Designing a minibinder against a Heterodermia speciosa brr1-1 suppressor

A leucine on one of the target's helices sits at the center of this site, with side chains from separate binder helices gathered around it. The target is annotated as a suppressor of the cold-sensitive snRNP biogenesis mutant brr1-1, from Heterodermia speciosa, and the sequence used may be a single domain. The binder is a helical miniprotein of 68 residues. All complexes here are modeled, and all binding outcomes are predicted from those models rather than measured.

Target sequence: MKWLFTLTAFFVMDVAGDALLRRQSQPPSCVTGPRLNAQAAQDAATQYCQNLIDSKVVLSGNTQNPAPGIQQGKAENGGSMALAVMFDQSLCPPDQSTSTLDFAAMGLDTCVENLYTNIQLVCSQDSTWGSYDPQWTLLGGTFGASCGLFSLYGQ

Starting binder sequence: MTKEEVKKAKRIFKKLLKYLKEKGLISGLSNINVDKVSINSIQFAVNKLIEKLGEEEIKKLIKKFAKQ

Computed backbone of the complex, before any changes:
């Protein structure tokens, strides 16, 4: 009896752990260039996403993409931070349930997650990096989801 | 995943990040509010940690923290 309960408890406890190990398709791609301050990038992504939502932006294969968000002096060495989103039909859900990118429907939290959080989680330097600087930890990158290519990088 | 399973997964990930930070193996992820990050985003981070630190070691740590 204790062996069966132990195996059952172990199996239940492993469900959450196994979920963490699941490989996701289309992870963020990191870029090289001037590094970004993570907090400044989060603030800029929040503002950029909020502006898209407030403007009721909806993208499709026939719409013009929004202007990029450019913030001068927000990358290392006096560089600029660039934020952008563009429609890409190949990044829509494969079940064909959606063929547009509607920022109001996506919501602020998901927009910021696509434009900042996913890139920050994958494309950050760590303290073992030879040129590590705690002020400039974000390498930048691109992330594709929800019919869109989200970009956050220094230039 | 159930809400309880999501909560546990986030707890495991927090312990993983804390351990890796204490070992000096990461530094740029220490400011993340894990409770506000989706499971999908956490999975991207774990996939990257596996790439950097090795699958066997990360699996071992996750199984360890799942028992706590």
């Amino acid at each position: 009896m204790k062996w069966l309960f132990t195996l059952t408890a172990f199996f239940v406890m492993d469900v959450a752990g196994d979920a963490l190990l699941r490989r996701q398709s289309q992870p963020p791609s990191c870029v090289t260039g001037p590094r970004l301050n993570a907090q400044a990038a989060q603030d800029a992504a929040t503002q950029y996403c909020q502006n898209l939502i407030d403007s009721k932006v909806v993208l499709s294969g026939n719409t013009q993409n929004p202007a990029p968000g450019i913030q001068q002096g927000k990358a290392e060495n006096g560089g600029s931070m660039a934020l952008a989103v563009m429609f890409d039909q190949s990044l829509c859900p494969p079940d064909q349930s959606t063929s547009t990118l509607d920022f109001a429907a996506m919501g602020l939290d998901t927009c910021v997650e696509n434009l900042y959080t996913n890139i920050q989680l994958v494309c950050s330097q760590d303290s073992t990096w030879g040129s590590y600087d705690p002020q400039w930890t974000l390498l930048g990158g691109t992330f594709g989801a929800s019919c869109g290519l989200f970009s956050l990088y220094g230039q | 995943m159930t809400k309880e399973e999501v909560k546990k997964a986030k707890r495991i990930f927090k312990k993983l990040l804390k351990y890796l930070k204490e070992k000096g193996l990461i530094s740029g992820l220490s400011n993340i509010n894990v409770d506000k990050v989706s499971i999908n985003s956490i999975q991207f981070a774990v996939n990257k940690l596996i790439e950097k630190l090795g699958e066997e070691e990360i699996k071992k740590l996750i199984k360890k923290f799942a028992k706590q």

The central leucine is target Leu20. Binder helix 1 lies against it and Ala16, helix 2 reaches from it to Gln24 and Asn118, and helix 3 rests on Leu21. Each round makes one edit to the current lead, the best binder so far, beginning with the starting design.

Round 1. With p.Ser41Phe, the binder is predicted to bind far less tightly. Ser41, in helix 2, hydrogen-bonds to target Glu113 and Asn118. Phenylalanine gives up these bonds and lies against Thr117, Asn118 and Leu121, while binder Ile32 loses touch with Leu121. The ring probably crowds a polar spot suited to a small hydroxyl group. The edit is discarded.

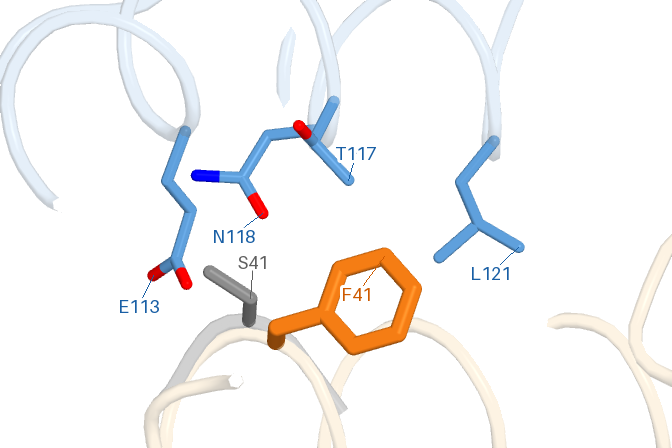
The p.Ser41Phe edit beside target Glu113, Thr117, Asn118 and Leu121, with the old side chain gray, the new one orange and target residues blue. Each close-up shows one of several predicted models, with close polar atoms joined by dashes; only those that persist from model to model count as bonds in the text.

Round 2. Predicted binding, given p.Asn47Gln, rises. Asn47, farther along helix 2, hydrogen-bonds to the backbone of target Arg22 and Gln24. Glutamine instead bonds to the Leu21 backbone and to Arg23, and also rests against Arg23. Binder Lys48 gains a bond to the backbone of target Val122. The extra methylene may let the amide reach better-placed partners. This variant becomes the current lead.

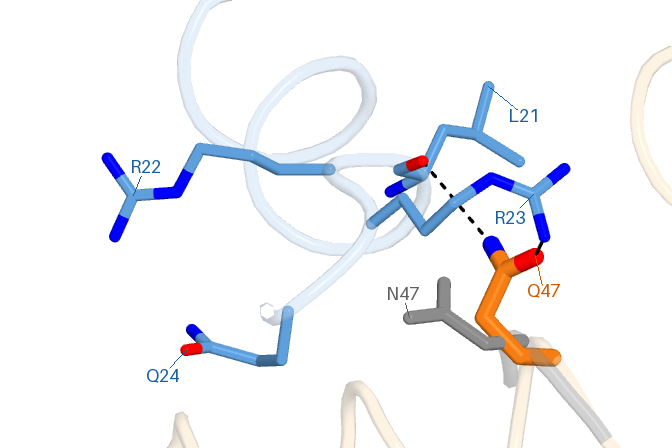
The p.Asn47Gln edit with target Leu21, Arg22, Arg23 and Gln24.

Round 3. Against the target, the p.Gln43Met variant is predicted to perform far worse than the current lead. Gln43 of helix 2 lies against target Leu20 and Gln24, hydrogen-bonding to Gln24 and the Ala19 backbone. Methionine touches Ala19 and Gln24 but loses those bonds and the Leu20 contact. Since the side chains are similar in length, the missing amide is the likely cause. Gln43 stays.

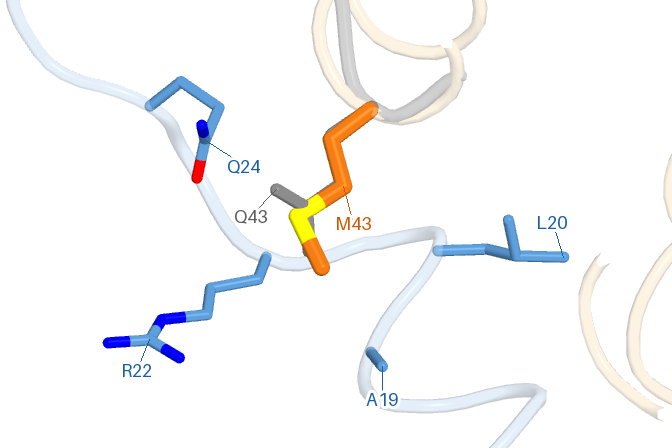
The p.Gln43Met edit with target Ala19, Leu20, Arg22 and Gln24.

Round 4. Computed for p.Ser41Gly: weaker binding to the target. Without the serine hydroxyl, the hydrogen bonds to target Glu113 and Asn118 disappear, and glycine only grazes those residues and Leu121. Glycine also tends to destabilize helices. The penalty is smaller than for phenylalanine, suggesting that losing the hydroxyl is costly and adding bulk compounds the cost. Ser41 is retained.

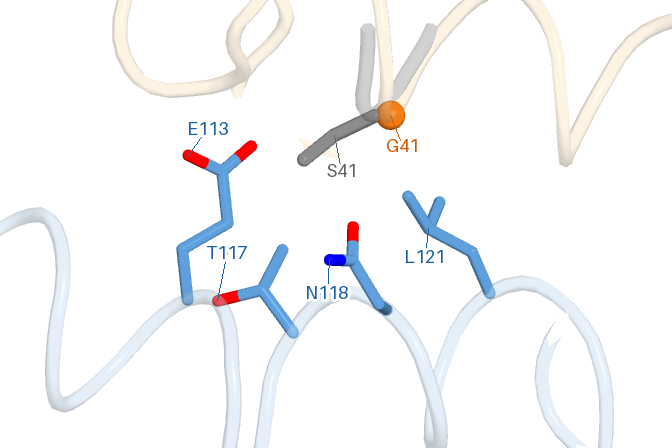
The p.Ser41Gly edit with target Glu113, Thr117, Asn118 and Leu121.

Round 5. Once p.Ala66Arg is made, the modeled interaction is undermined. Ala66, near the end of helix 3, has no lasting contact with the target. Arginine reaches target Asp14 and forms a salt bridge, which looks favorable, so the contacts do not explain the decline. An exposed ion pair may repay little of the cost of immobilizing a long side chain. The edit is dropped.

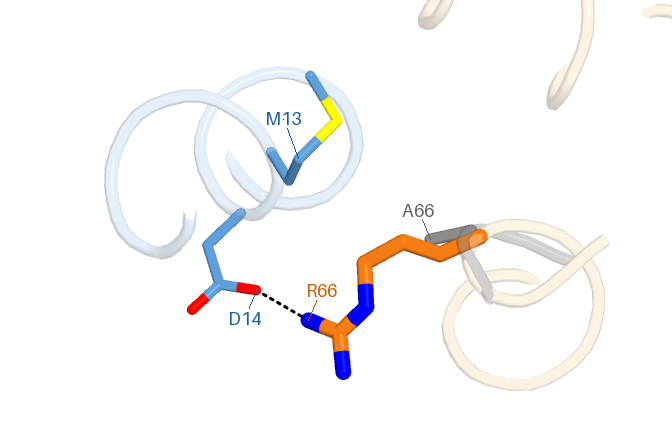
The p.Ala66Arg edit with target Met13 and Asp14.

Round 6. As a result of p.Gln43Tyr, predicted affinity decreases sharply. Tyrosine abandons the glutamine's contacts with target Ala19, Leu20 and Gln24 and settles against Leu21, Arg22 and Arg23. Binder Asn40 and Phe44 also lose hold of Gln24, and a new salt bridge from binder Lys36 to target Asp109 does not compensate. As with methionine, removing the amide seems to cost the binder an anchor. The current lead stands.

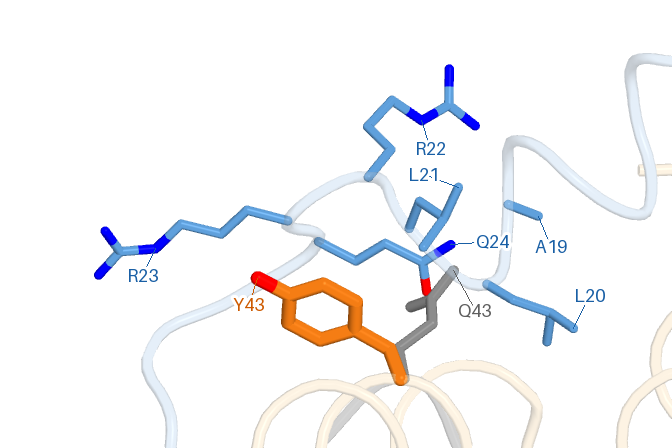
The p.Gln43Tyr edit with target Ala19, Leu20, Leu21, Arg22, Arg23 and Gln24.

Round 7. With p.Ala66Glu, the binder appears in the model to bind about as tightly. Where alanine makes no steady contact, glutamate hydrogen-bonds to the backbone of target Gly17 but brings its negative charge close to Asp14. These effects may cancel. Glutamate nevertheless fares better than arginine, so charge pairing with Asp14 is a poor guide at this position. Ala66 remains.

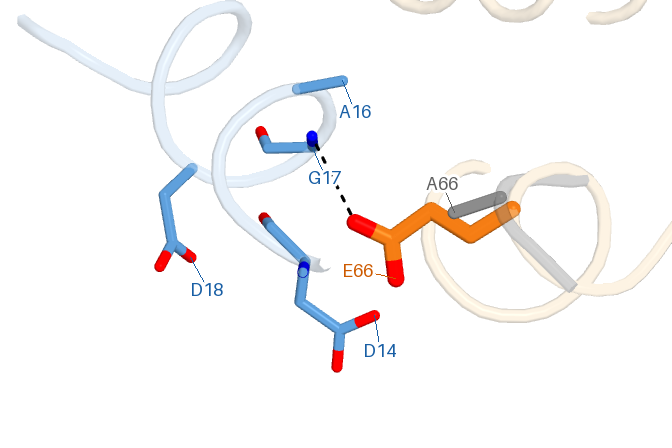
The p.Ala66Glu edit with target Asp14, Ala16, Gly17 and Asp18.

Round 8. Given p.Ala9Met, computed binding drops. Ala9, in helix 1, sits against target Ala16 and Leu20. Methionine keeps these contacts and adds Ala19, while binder Asn40 loses its hydrogen bond to target Gln24. A methyl group may already fill the space between these helices, so that a longer side chain disturbs their fit. The edit is set aside.

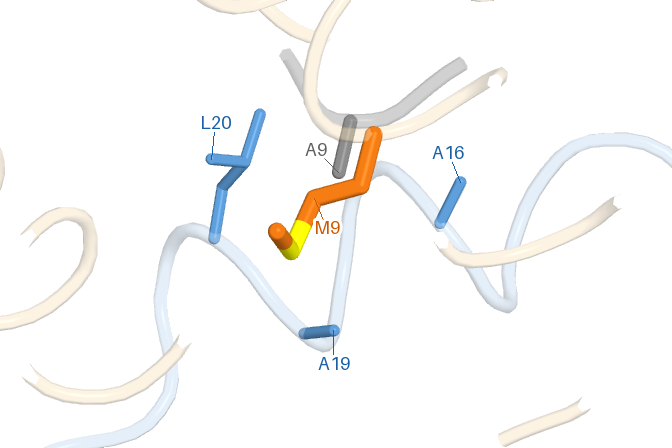
The p.Ala9Met edit with target Ala16, Ala19 and Leu20.

Round 9. The p.Phe44Leu variant performs worse than the current lead in the prediction. Phe44 projects from helix 2 toward target Gln24, Pro27, Pro28, Asn118, Val122 and Phe143. Leucine keeps most of these neighbors but falls short of Val122 and Phe143. Aromatic rings pair well with prolines and with other rings, and the smaller side chain probably underfills this pocket. Phe44 is kept.

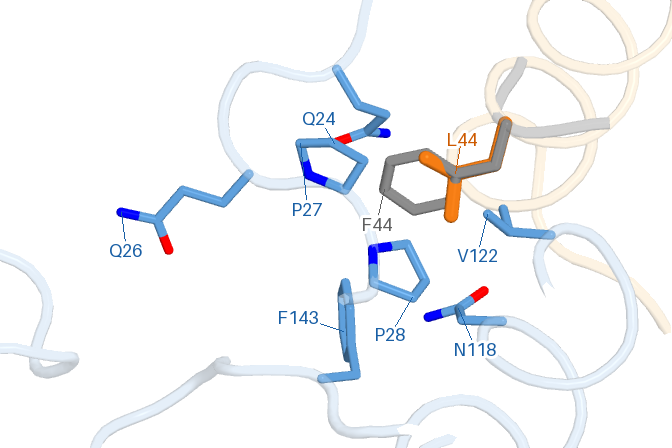
The p.Phe44Leu edit with target Gln24, Gln26, Pro27, Pro28, Asn118, Val122 and Phe143.

Round 10. Computed for p.Lys59Ser: essentially unaltered binding. Lys59 of helix 3 leans on target Leu21, and serine still touches it. Leucine offers no partner for a charge, which may explain why the lysine is dispensable. The hydrogen bond from binder Gln47 to target Arg23 also disappears without evident cost. With nothing gained, the current lead is unchanged.

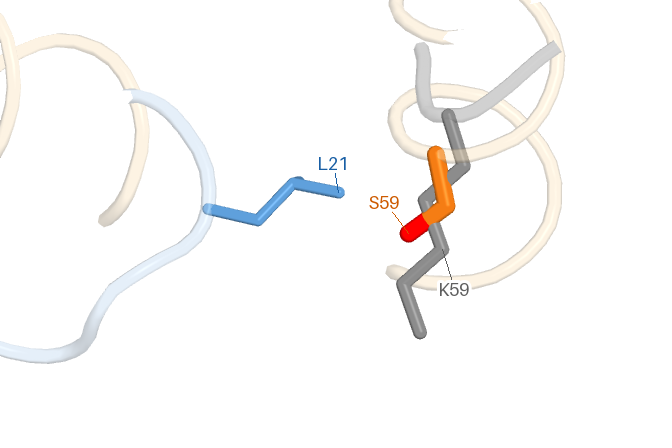
The p.Lys59Ser edit with target Leu21.

Round 11. Once p.Met1Ser is made, the predicted interaction is weakened. Met1, at the binder's amino terminus, rests on target Ala19, whereas serine finds no steady partner. The long nonpolar side chain plausibly covers the edge of the hydrophobic patch around Ala19 and Leu20, a job that a short polar one cannot do. Met1 stays.

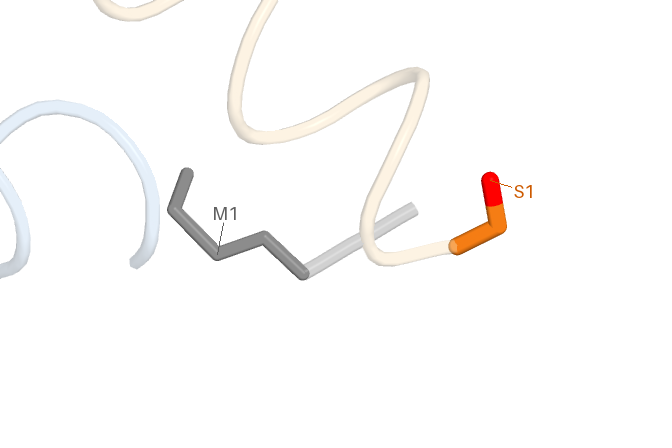
The p.Met1Ser edit, with the old binder laid onto the new pose and no target residue near enough to draw.

Round 12. After p.Leu25Ile, predicted affinity holds. Leu25 lies in the loop after helix 1 and hydrogen-bonds through its backbone to target Thr128. With isoleucine, the backbone bonds to Ser127 instead, and binder Ile26 comes against target Asp126. Because the main chain makes the contact, exchanging similar side chains probably matters little. The edit is not carried forward.

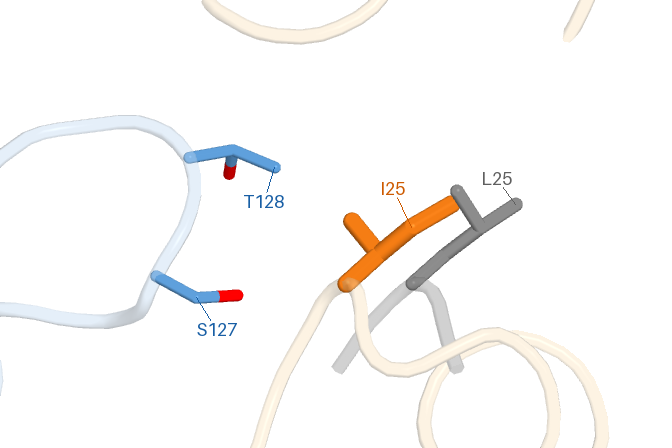
The p.Leu25Ile edit with target Ser127 and Thr128.

Round 13. With p.Lys52Glu, the binder is expected to bind about as tightly as before. In the current lead, Lys52 of helix 2 lies against target Trp129. Glutamate makes no stable contact, and binder Lys48 loses its bond to the Val122 backbone. Tolerance of a charge reversal suggests that this position is peripheral. Lys52 is left in place.

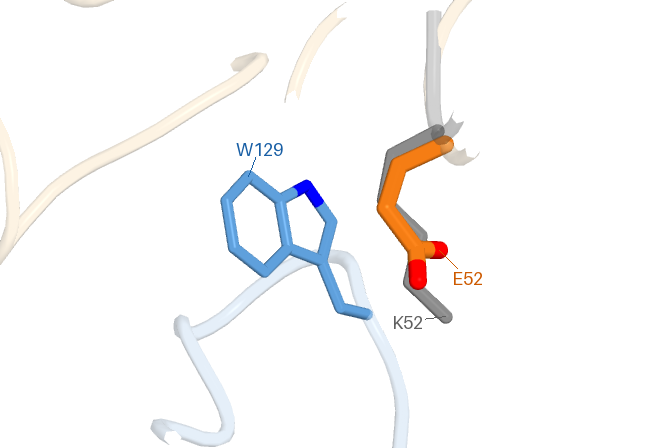
The p.Lys52Glu edit with target Trp129.

Round 14. Modeled binding, given p.Ser27Asn, stays level. Ser27, in the same loop as Leu25, hydrogen-bonds to target Asp126 and Ser127. Asparagine keeps the backbone bond to Asp126 and a bond to Ser127, and trades the side-chain bond to Asp126 for contact with Tyr132. These facing loops seem able to accommodate either small polar residue. The current lead keeps serine.

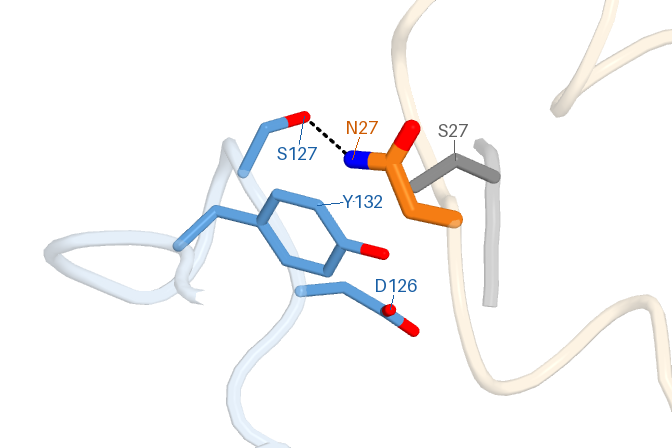
The p.Ser27Asn edit with target Asp126, Ser127 and Tyr132.

Round 15. The p.Val46Lys variant is computed to perform far worse than the current lead. Val46 of helix 2 presses on target Leu20. Lysine replaces this nonpolar contact with hydrogen bonds to the backbone of Leu20 and Arg22, and binder Gln47 loses its bond to the Leu21 backbone. A charge so near the hydrophobic center probably sheds water at a cost the new bonds cannot repay. The edit is rejected.

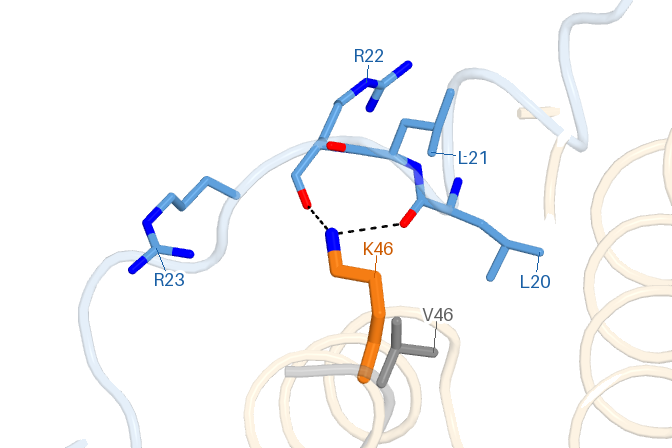
The p.Val46Lys edit with target Leu20, Leu21, Arg22 and Arg23.

Round 16. Computed for p.Asn40Lys: tighter binding to the target. Asn40, at the start of helix 2, hydrogen-bonds to target Gln24, whereas lysine lies against it. Elsewhere, binder Lys8 gains a salt bridge to target Asp14, and binder Phe13 exchanges target Leu20 for Leu121. Lysine's aliphatic stem may suit Gln24, or the binder may sit slightly differently; the contacts do not settle which. This variant becomes the current lead.

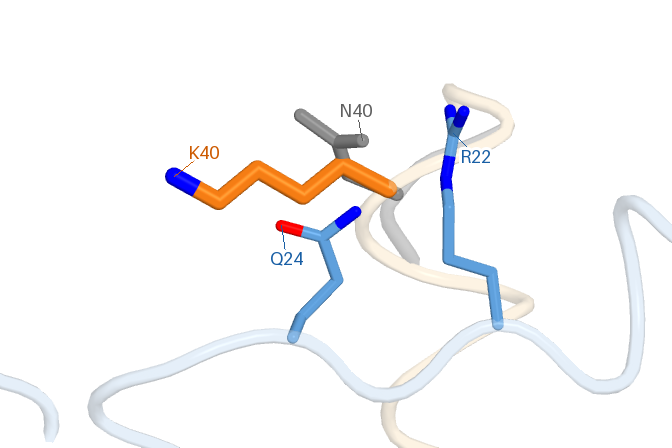
The p.Asn40Lys edit with target Arg22 and Gln24.

The best design overall carries p.Asn47Gln and p.Asn40Lys. It is predicted to bind far better than the starting design, and its interface is modeled with confidence.

Final binder sequence: MTKEEVKKAKRIFKKLLKYLKEKGLISGLSNINVDKVSIKSIQFAVQKLIEKLGEEEIKKLIKKFAKQ

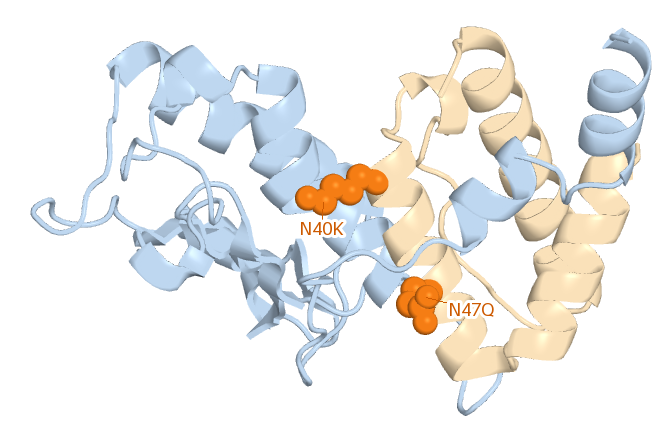
The final complex, with the target pale blue, the binder pale orange and the side chains that differ from the start shown as orange spheres.

The predictions favor a binder that covers the target's leucines with close-fitting nonpolar side chains. Binder Ala9, Ile12, Ile42, Val46 and Ile62 surround target Leu20, with Met1 on neighboring Ala19, while binder Phe13, Leu29, Ile32 and Ala45 meet target Leu121. Of these, only positions 1, 9 and 46 are tested, and they favor a long nonpolar residue, a small one and a compact hydrophobic one, respectively.

Helix 2 carries the most demanding positions. The models prefer serine at 41 for target Glu113 and Asn118, glutamine at 43 for Ala19 and Gln24, and an aromatic ring at 44 for the pocket by Pro27, Pro28 and Phe143. They also prefer glutamine at 47 beside Arg23 and lysine at 40 beside Gln24, each longer than the asparagine it replaces. Binder positions 25, 27, 52 and 59 tolerate the substitutions tried.

The predictions argue most strongly against bulk at binder position 41, loss of the amide at 43 and lysine at 46. They also discourage glycine at 41, enlarging Ala9, shrinking Met1 or Phe44, and reaching for target Asp14 with arginine at 66.